The target is a peptidase M24 domain-containing protein from Bacillales.

Target sequence: MLFDLGVIVDGYCSDITRTFIYQEASEKQKDIYQTVLNAEMAALEMSKPGVRIGDLDLKARGLISEAGYGEYFPHRLGHGLGISVHEFPSMSQANDDLLQEGMVYTIEPGIYVPGVGGVRIEDDVLITADGPVTLTNYPKELTIIK

Starting minibinder sequence: QPIVFRFRAPRDPEVWARHSSTGVRLSGVRLRRDADGVYVLELDPEAVPAGEPLEVVIRADADGRVELEPLV

Computed backbone of the complex, before any changes:
């Protein structure tokens, strides 16, 4: 099966992750995937100027925890993008800074369950006056590769 | 038949595919650029266990170049 991914970032590093499953997916793996997808979309939807950066992490982490996977999300939500990958700011729950127009950062929640597998879905986001613009463009729904 | 991903990206993207549970990179991963400037990532299906989640990561450094448009 052929997948077509696109990345358009003028003057900034770009970073995209998608998780695929080859041939078959267990019901547990599908639940993990949907949980990660829901968390990624929720953090993206609330991304606006004036929002506390740490609250993005807490939103995603809260949804993952409510689904029973909280101990399996071991990293921060994301990081800033610029001339190099992993630039400031840290998209972590402890960050009290507020989102500002012009910021570019990743949203990349993940769940990693030993013996079952891991899922990470990552997009790059630009904050505009009108809210978030996703810079990475590829379908986020689970694709099972046949 | 190889598993194929096609994408557009800034100059010289870093691309890898790995087992999501361990983070270990898959063997038999090849990246090429076709005549239209599209990157083509090919995976050996024998290196991809059925039912195991596979992460595909594309990372491109900024260099000021205008990135080509997405294909689809």

All structures and changes in binding described here are a computational model's predictions, not measurements.

## Step 1: A50Y/A60W

Aromatic side chains replace the binder's Ala50, in a loop, and Ala60, in its fifth strand. Neither alanine has known partners, because the model cannot place the starting design reliably on the target. The variant ranks about the same and is not kept. Its placement is just as uncertain, so the added bulk apparently supplies no anchor.

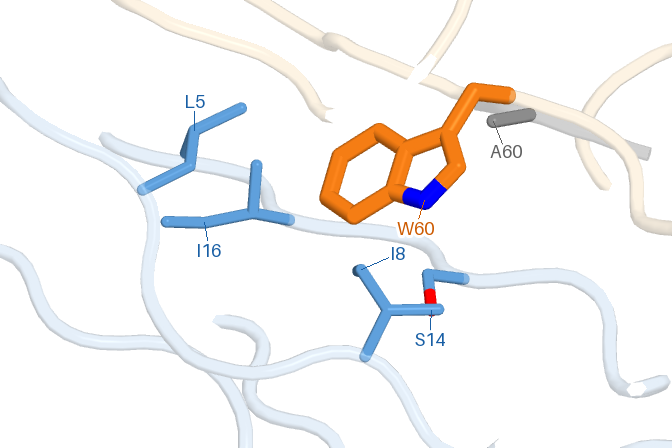
A60W near target Leu5, Ile8, Ser14 and Ile16, with the old side chain in gray, the new one in orange and target residues in blue. Throughout, dashed lines are the polar contacts of just the one model drawn; the text goes by what most predictions agree on, which may be fewer bonds.

## Step 2: A50E/E69Q

Binder Ala50 gains a negative charge, and Glu69, in the sixth strand, loses one. Neither has defined contacts beforehand. By the model, binding is about as likely as before, and the starting design stays. Glu50 rests against target Tyr22 and Gln23, while Gln69 finds no lasting partner. The new contact seems to add little.

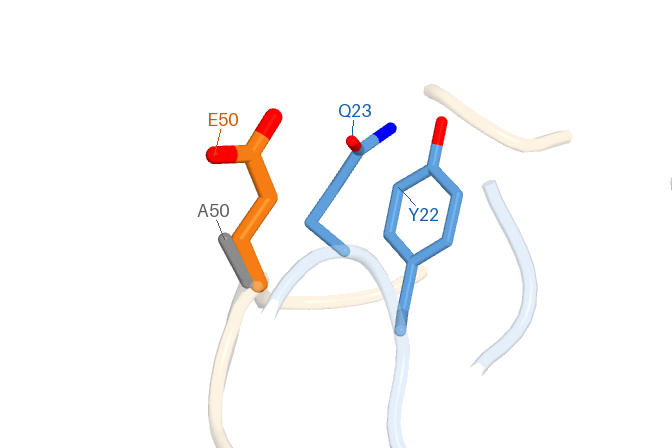
A50E beside target Tyr22 and Gln23.

## Step 3: L54P/R59L

Both changes fall in the binder's fifth strand, where Leu54 and Arg59 have no established partners. This design ranks lower and is dropped. It still lacks a reliable placement, so contacts cannot explain the decline. Proline has no backbone NH and generally suits strands poorly, which may contribute.

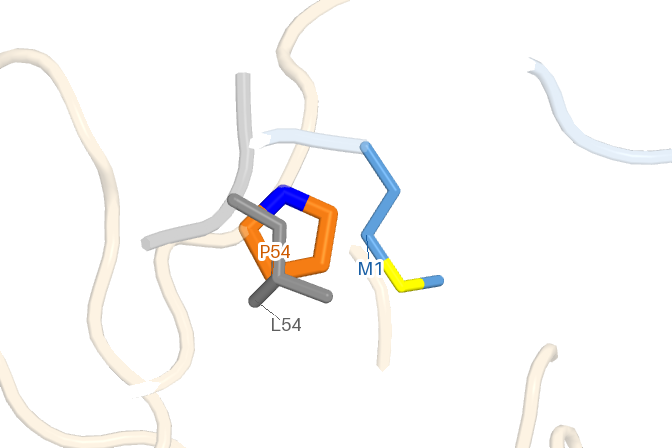
L54P near target Met1, with the old binder laid onto the new pose.

## Step 4: A60L/E67Q

Leucine replaces binder Ala60, and glutamine neutralizes Glu67 in the sixth strand. The original residues have no dependable contacts. The ranking hardly moves, and the changes are discarded. As with tryptophan, a larger hydrophobic residue at position 60 leaves the binding arrangement unresolved.

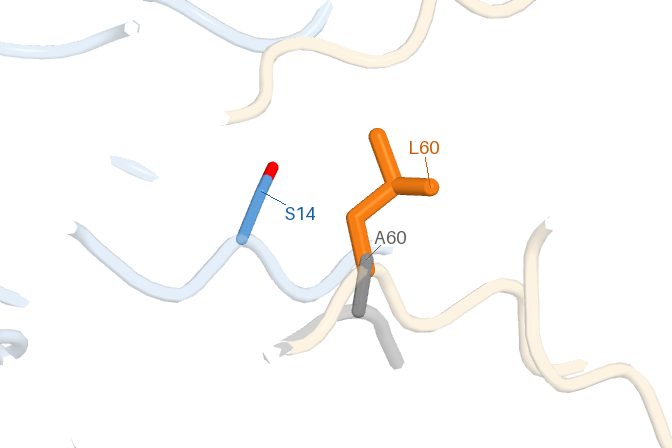
A60L near target Ser14.

## Step 5: V56L/V66I

Two binder valines without assigned contacts, Val56 in the fifth strand and Val66 in a loop, each grow by one carbon. The model finds this design more likely to bind, and it becomes the best design so far.

A defined interface now appears. Leu56 forms a backbone hydrogen bond with target Arg18 and packs against target Phe20. Ile66 lies against target Ser14 and Ile16, and its backbone bonds to that of target Asn137. The larger side chains may fill the hydrophobic surface better and help align the backbones, though their separate contributions are unknown.

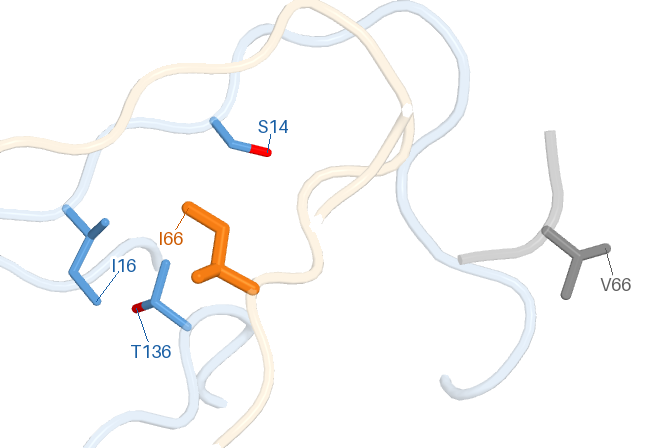
V66I with target Ser14, Ile16 and Thr136, the old binder laid onto the new pose.

## Step 6: A17V/D63L

Binder Ala17, in the second strand, touches target Phe20, while the loop residue Asp63 only grazes target Val9, Asp10 and Tyr12. With both made more hydrophobic, the design ranks about level with the best design so far and is not adopted.

Val17 keeps the Phe20 contact. Leu63 packs against target Tyr12 and Leu135 and makes a backbone bond with Tyr12, and binder Ala62 gains hydrogen bonds to target Tyr12 and Ser14. The contacts do not explain why these additions bring no benefit.

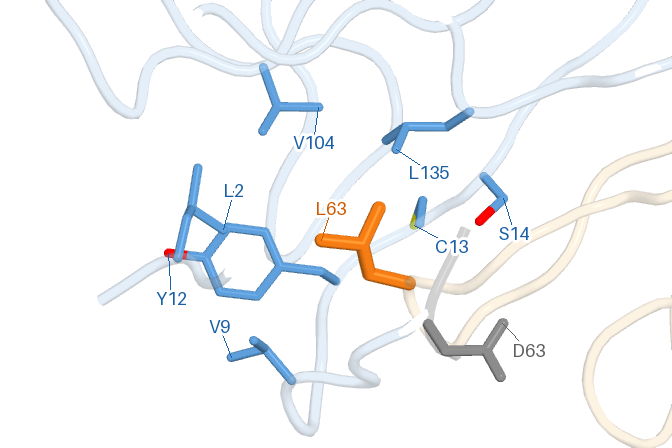
D63L among target Leu2, Val9, Tyr12, Cys13, Ser14, Val104 and Leu135.

## Step 7: A47H/E67D/P70H

Histidines replace binder Ala47, in a loop, and Pro70, in the sixth strand, and Glu67 is shortened to aspartate. Only Glu67 reaches the target beforehand, brushing Asn137. The result ranks higher, and all three changes are carried forward.

None of the new residues holds a steady contact, but the binder shifts. Its Phe5 and Arg6 meet target Phe3, and Arg6 also touches target Leu2. Binder Ile66 leaves target Ile16, and both Ile66 and Leu68 lose backbone bonds to target Asn137. The benefit may be indirect, perhaps because removing proline makes the sixth strand more regular.

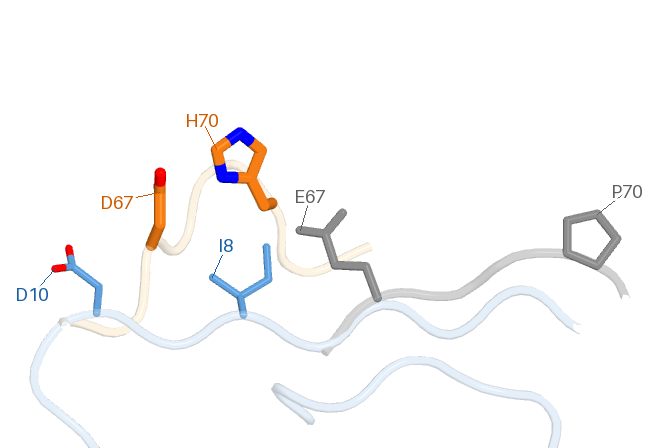
E67D and P70H with target Ile8 and Asp10, the old binder laid onto the new pose.

## Step 8: L56S/V57E

Binder Leu56, which bonds to the backbone of target Arg18 and packs on Phe20, becomes serine. Its neighbor Val57, in light contact with target Ile16 and Thr17, becomes glutamate. Binding is far less likely by the model, and the pair is rejected.

The binder no longer settles into a reliable position. Serine is probably too small and polar to cover Phe20, and glutamate may bring an unwelcome charge toward target Asp15 and Glu122. Either could be responsible.

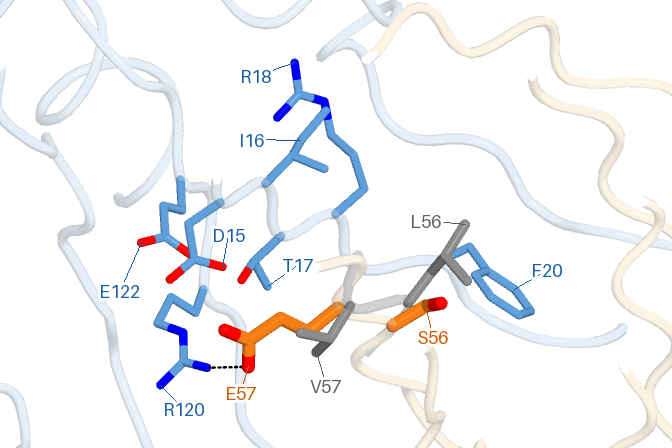
L56S and V57E with target Asp15, Ile16, Thr17, Arg18, Phe20, Arg120 and Glu122.

## Step 9: E52M/D67R

Binder Glu52 skims target Phe20, Ile21 and Gln29, and Asp67 has no regular partner. Replacing these acids with methionine and arginine lowers the ranking, so the step 7 design stays.

Met52 only brushes target Phe20, Ile21 and Tyr22, and Arg67 makes similarly faint contact with target Leu5, Gly6 and Val7. Meanwhile, binder Pro45 loses target Tyr22 and binder Ile58 loses target Leu5. The longer side chains seem to disturb existing packing without replacing it.

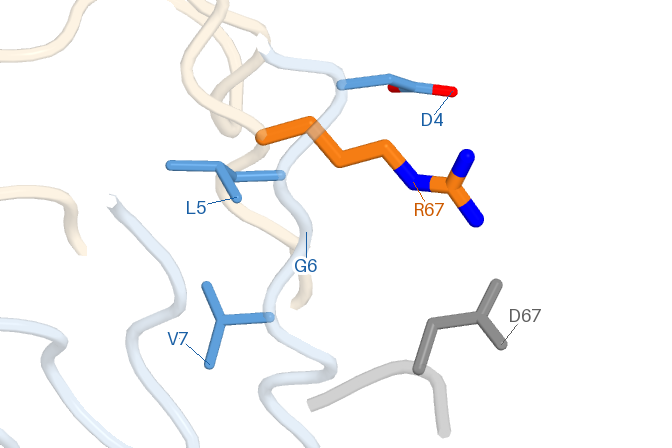
D67R with target Asp4, Leu5, Gly6 and Val7, the old binder laid onto the new pose.

## Step 10: L54Y/E55K/A62Y

Binder Leu54 packs and pairs its backbone with target Phe20. Glu55 touches target Thr17 and forms a salt bridge with target Arg120, and Ala62 rests on target Tyr12. With two tyrosines and a lysine in their places, the design is less likely to bind, by the model, and is set aside.

Both tyrosines keep the old contacts. Tyr54 also reaches target Ile21, and Tyr62 adds a backbone bond to Tyr12. Lys55, however, puts a positive charge beside Arg120, a plausible cause of the decline. The binder also shifts, and its Phe5 and Arg6 leave target Leu2 and Phe3.

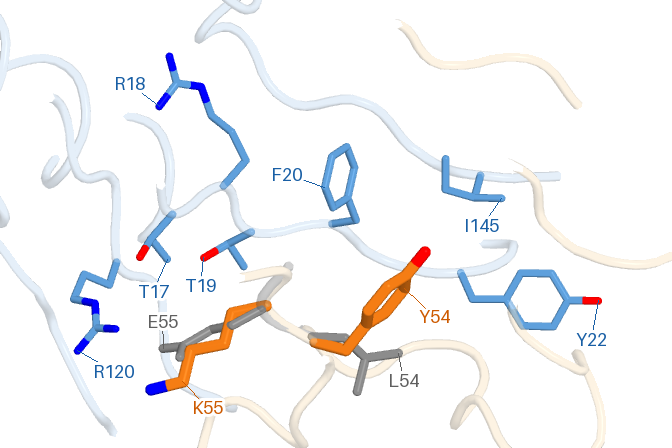
E55K and L54Y with target Thr17, Arg18, Thr19, Phe20, Tyr22, Arg120 and Ile145.

## Step 11: P10Y/S20A

These changes affect two binder loops, where Pro10 packs against target Val9 and Ser20 hydrogen-bonds to the backbone of target Gly118. The variant ranks below the best design so far and is not retained.

Tyr10 finds no stable partner, and Ala20 still touches Gly118 but has no hydroxyl to bond with it. As the binder moves, its Ala62 meets target Gly11, and the contacts with target Leu2 and Phe3 disappear. Losing either the hydrogen bond or proline's rigidity could account for the result.

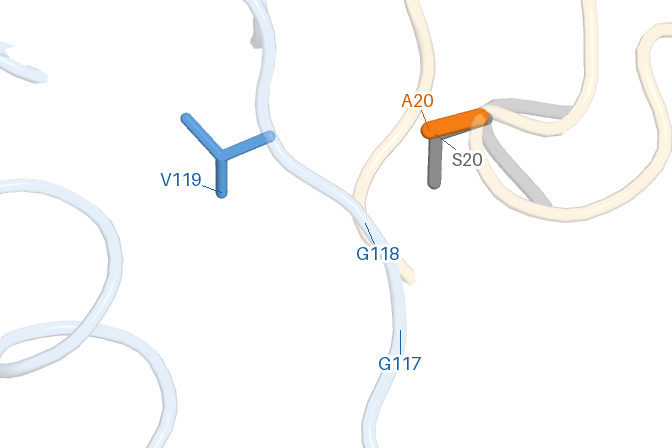
S20A beside target Gly117, Gly118 and Val119.

## Step 12: I58Y/R59T

Binder Ile58 packs against target Leu5, Val7 and Ile16 and pairs with the Ile16 backbone, while Arg59 forms a salt bridge with target Asp15. The model ranks the tyrosine and threonine version lower, leaving the step 7 design in place.

Tyr58 retains only Ile16, and Thr59 merely grazes target Ser14 and Asp15. In the shifted complex, binder Leu68 bonds to target Asn137 and His70 touches target Pro139, while target Leu2 and Phe3 are released. The gains apparently fail to offset the lost packing and charge pairing.

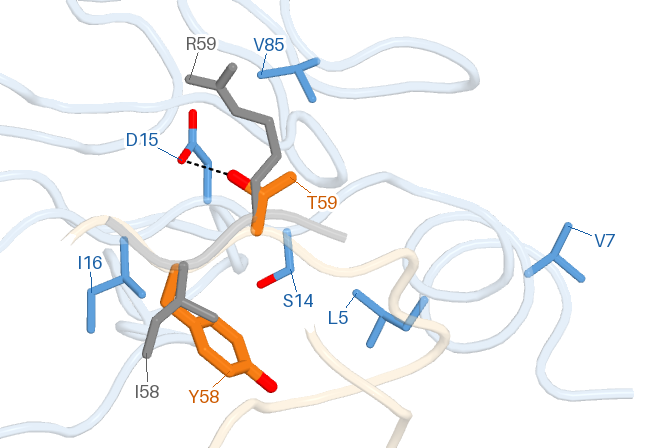
I58Y and R59T with target Leu5, Val7, Ser14, Asp15, Ile16 and Val85.

## Step 13: V57T/D63L

Binder Val57, in marginal contact with target Ile16 and Thr17, becomes the similarly shaped threonine. Asp63, now without a steady partner, again becomes leucine. By the model this design is far more likely to bind, and it takes over as the best design so far.

Thr57 hydrogen-bonds to target Thr17. Leu63 nestles among target Phe3, Tyr12, Val104 and Leu135 and forms a backbone bond with target Val9. The binder repositions, so that its Ala62 pairs with target Tyr12 and Ser14 and its Arg11 forms a salt bridge with target Asp10. Its Phe5 and Arg6 give up target Leu2 and Phe3, which suggests those contacts are dispensable.

Leucine probably suits this hydrophobic site better than aspartate does. Since it brought no gain alongside A17V in step 6, its value may depend on Thr57 or the step 7 changes, or Val17 may have masked it.

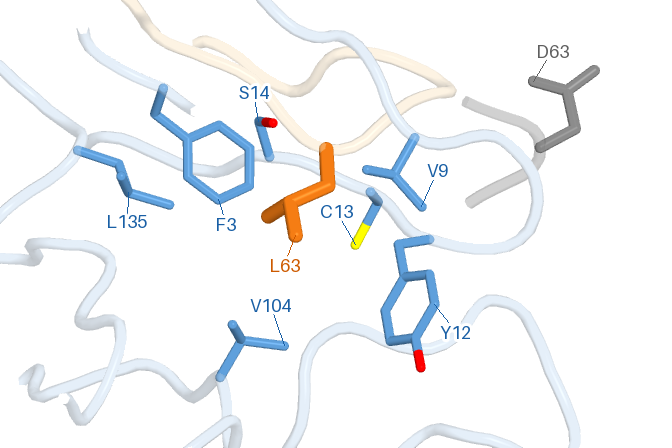
D63L among target Phe3, Val9, Tyr12, Cys13, Ser14, Val104 and Leu135, the old binder laid onto the new pose.

## Step 14: L56R/D61K

Positive charges replace binder Leu56, which engages target Arg18 and Phe20, and the loop residue Asp61, which lightly touches target Tyr12 and Ile83. The ranking falls sharply, and neither change is kept.

Arg56 preserves the backbone bond and the Phe20 contact, while Lys61 only skims target Gly11, Tyr12 and Cys13. Binder Pro53 gains target Gln29, but Pro45 loses target Tyr22, and Ala62 and Gly64 lose hydrogen bonds to target Ser14. A charge may be costly against Phe20 and near Arg18, or Lys61 may unsettle its loop.

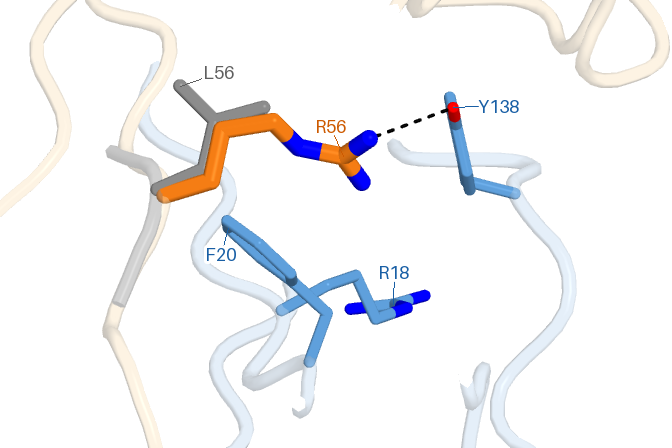
L56R with target Arg18, Phe20 and Tyr138.

## Step 15: F5R/R59N

Binder Phe5, in the first strand, now packs against target Phe20. Arg59 touches target Cys13 and forms its salt bridge with Asp15. With arginine and asparagine substituted, the model considers binding much less likely, and the step 13 design stands.

No reliable placement remains. Removing an aromatic contact and a charge pair together probably leaves the binder poorly anchored. Every replacement of Arg59 has accompanied a decline, though always with a second change.

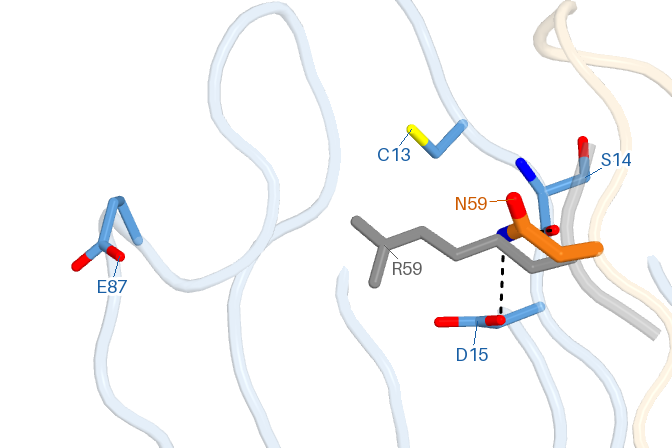
R59N near target Cys13, Ser14, Asp15 and Glu87.

## Step 16: E46A/L63D

Binder Glu46, a loop residue with no steady contact, becomes alanine. Leu63, seated among target Phe3, Tyr12, Val104 and Leu135, reverts to aspartate. This variant ranks far lower and is discarded.

Neither new residue holds on to the target. Binder Arg11 loses its salt bridge with target Asp10, and Ala62 loses its bonds to target Ser14. Because position 46 makes no steady contact in either form, the loss of Leu63 is the likelier cause, and Thr57 does not appear to compensate.

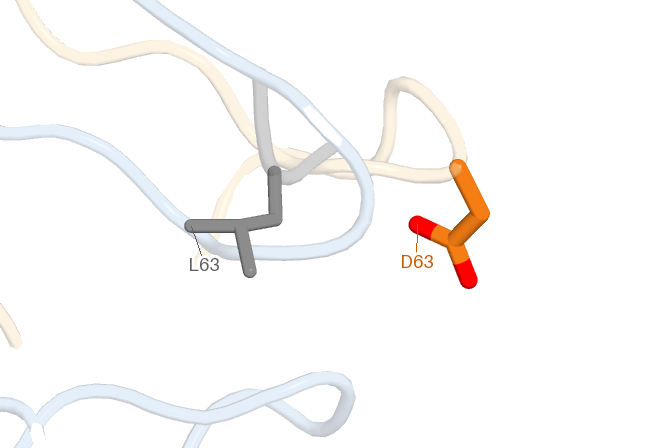
L63D with the old binder laid onto the new pose and no target residue close enough to draw.

## What the target wants

The best design overall comes from step 13 and carries A47H/V56L/V57T/D63L/V66I/E67D/P70H. It ranks far above the start and has a confidently predicted interface.

Final sequence: QPIVFRFRAPRDPEVWARHSSTGVRLSGVRLRRDADGVYVLELDPEHVPAGEPLELTIRADALGRIDLEHLV

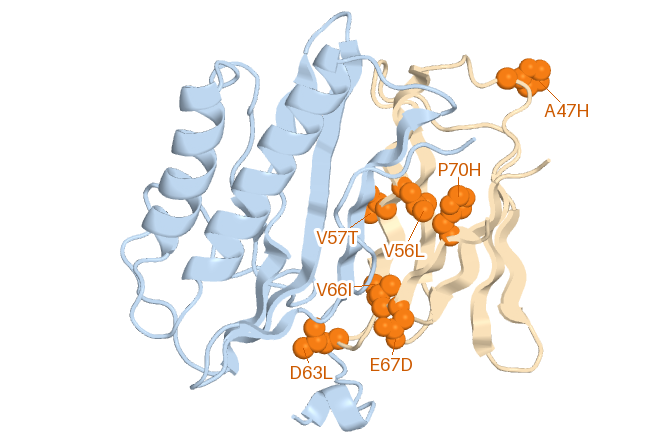
The final complex, with the target in pale blue, the binder in pale orange and side chains that differ from the start as orange spheres.

The predictions favor a binder whose fifth strand and following loop pair with the target's backbone from Tyr22 to Tyr12, supported by backbone bonds from binder Ile66 and Leu68 to target Asn137. Hydrophobic side chains cover this framework: binder Phe5 and Leu56 against target Phe20, Ile58 and Ile66 against target Ile16, and Leu63 among target Phe3, Tyr12, Val104 and Leu135.

The favored polar residues each have a matching partner. These are an acid at binder position 55 for target Arg120, arginines at 59 and 11 for target Asp15 and Asp10, and small hydroxyl side chains at 57 and 20 for target Thr17 and Gly118. In the final complex, binder Asp67 also bonds to target Asn137, and His70 packs on target Tyr138 and Ile145.

The predictions argue against charged or small polar residues at binder position 56, a charge at 5, 57 or 63, a positive charge at 55, loss of Arg59, and proline within the pairing strand. Extra aromatic bulk brings no predicted gain in the variants tried. Because every step combines changes, these preferences for individual positions remain inferences.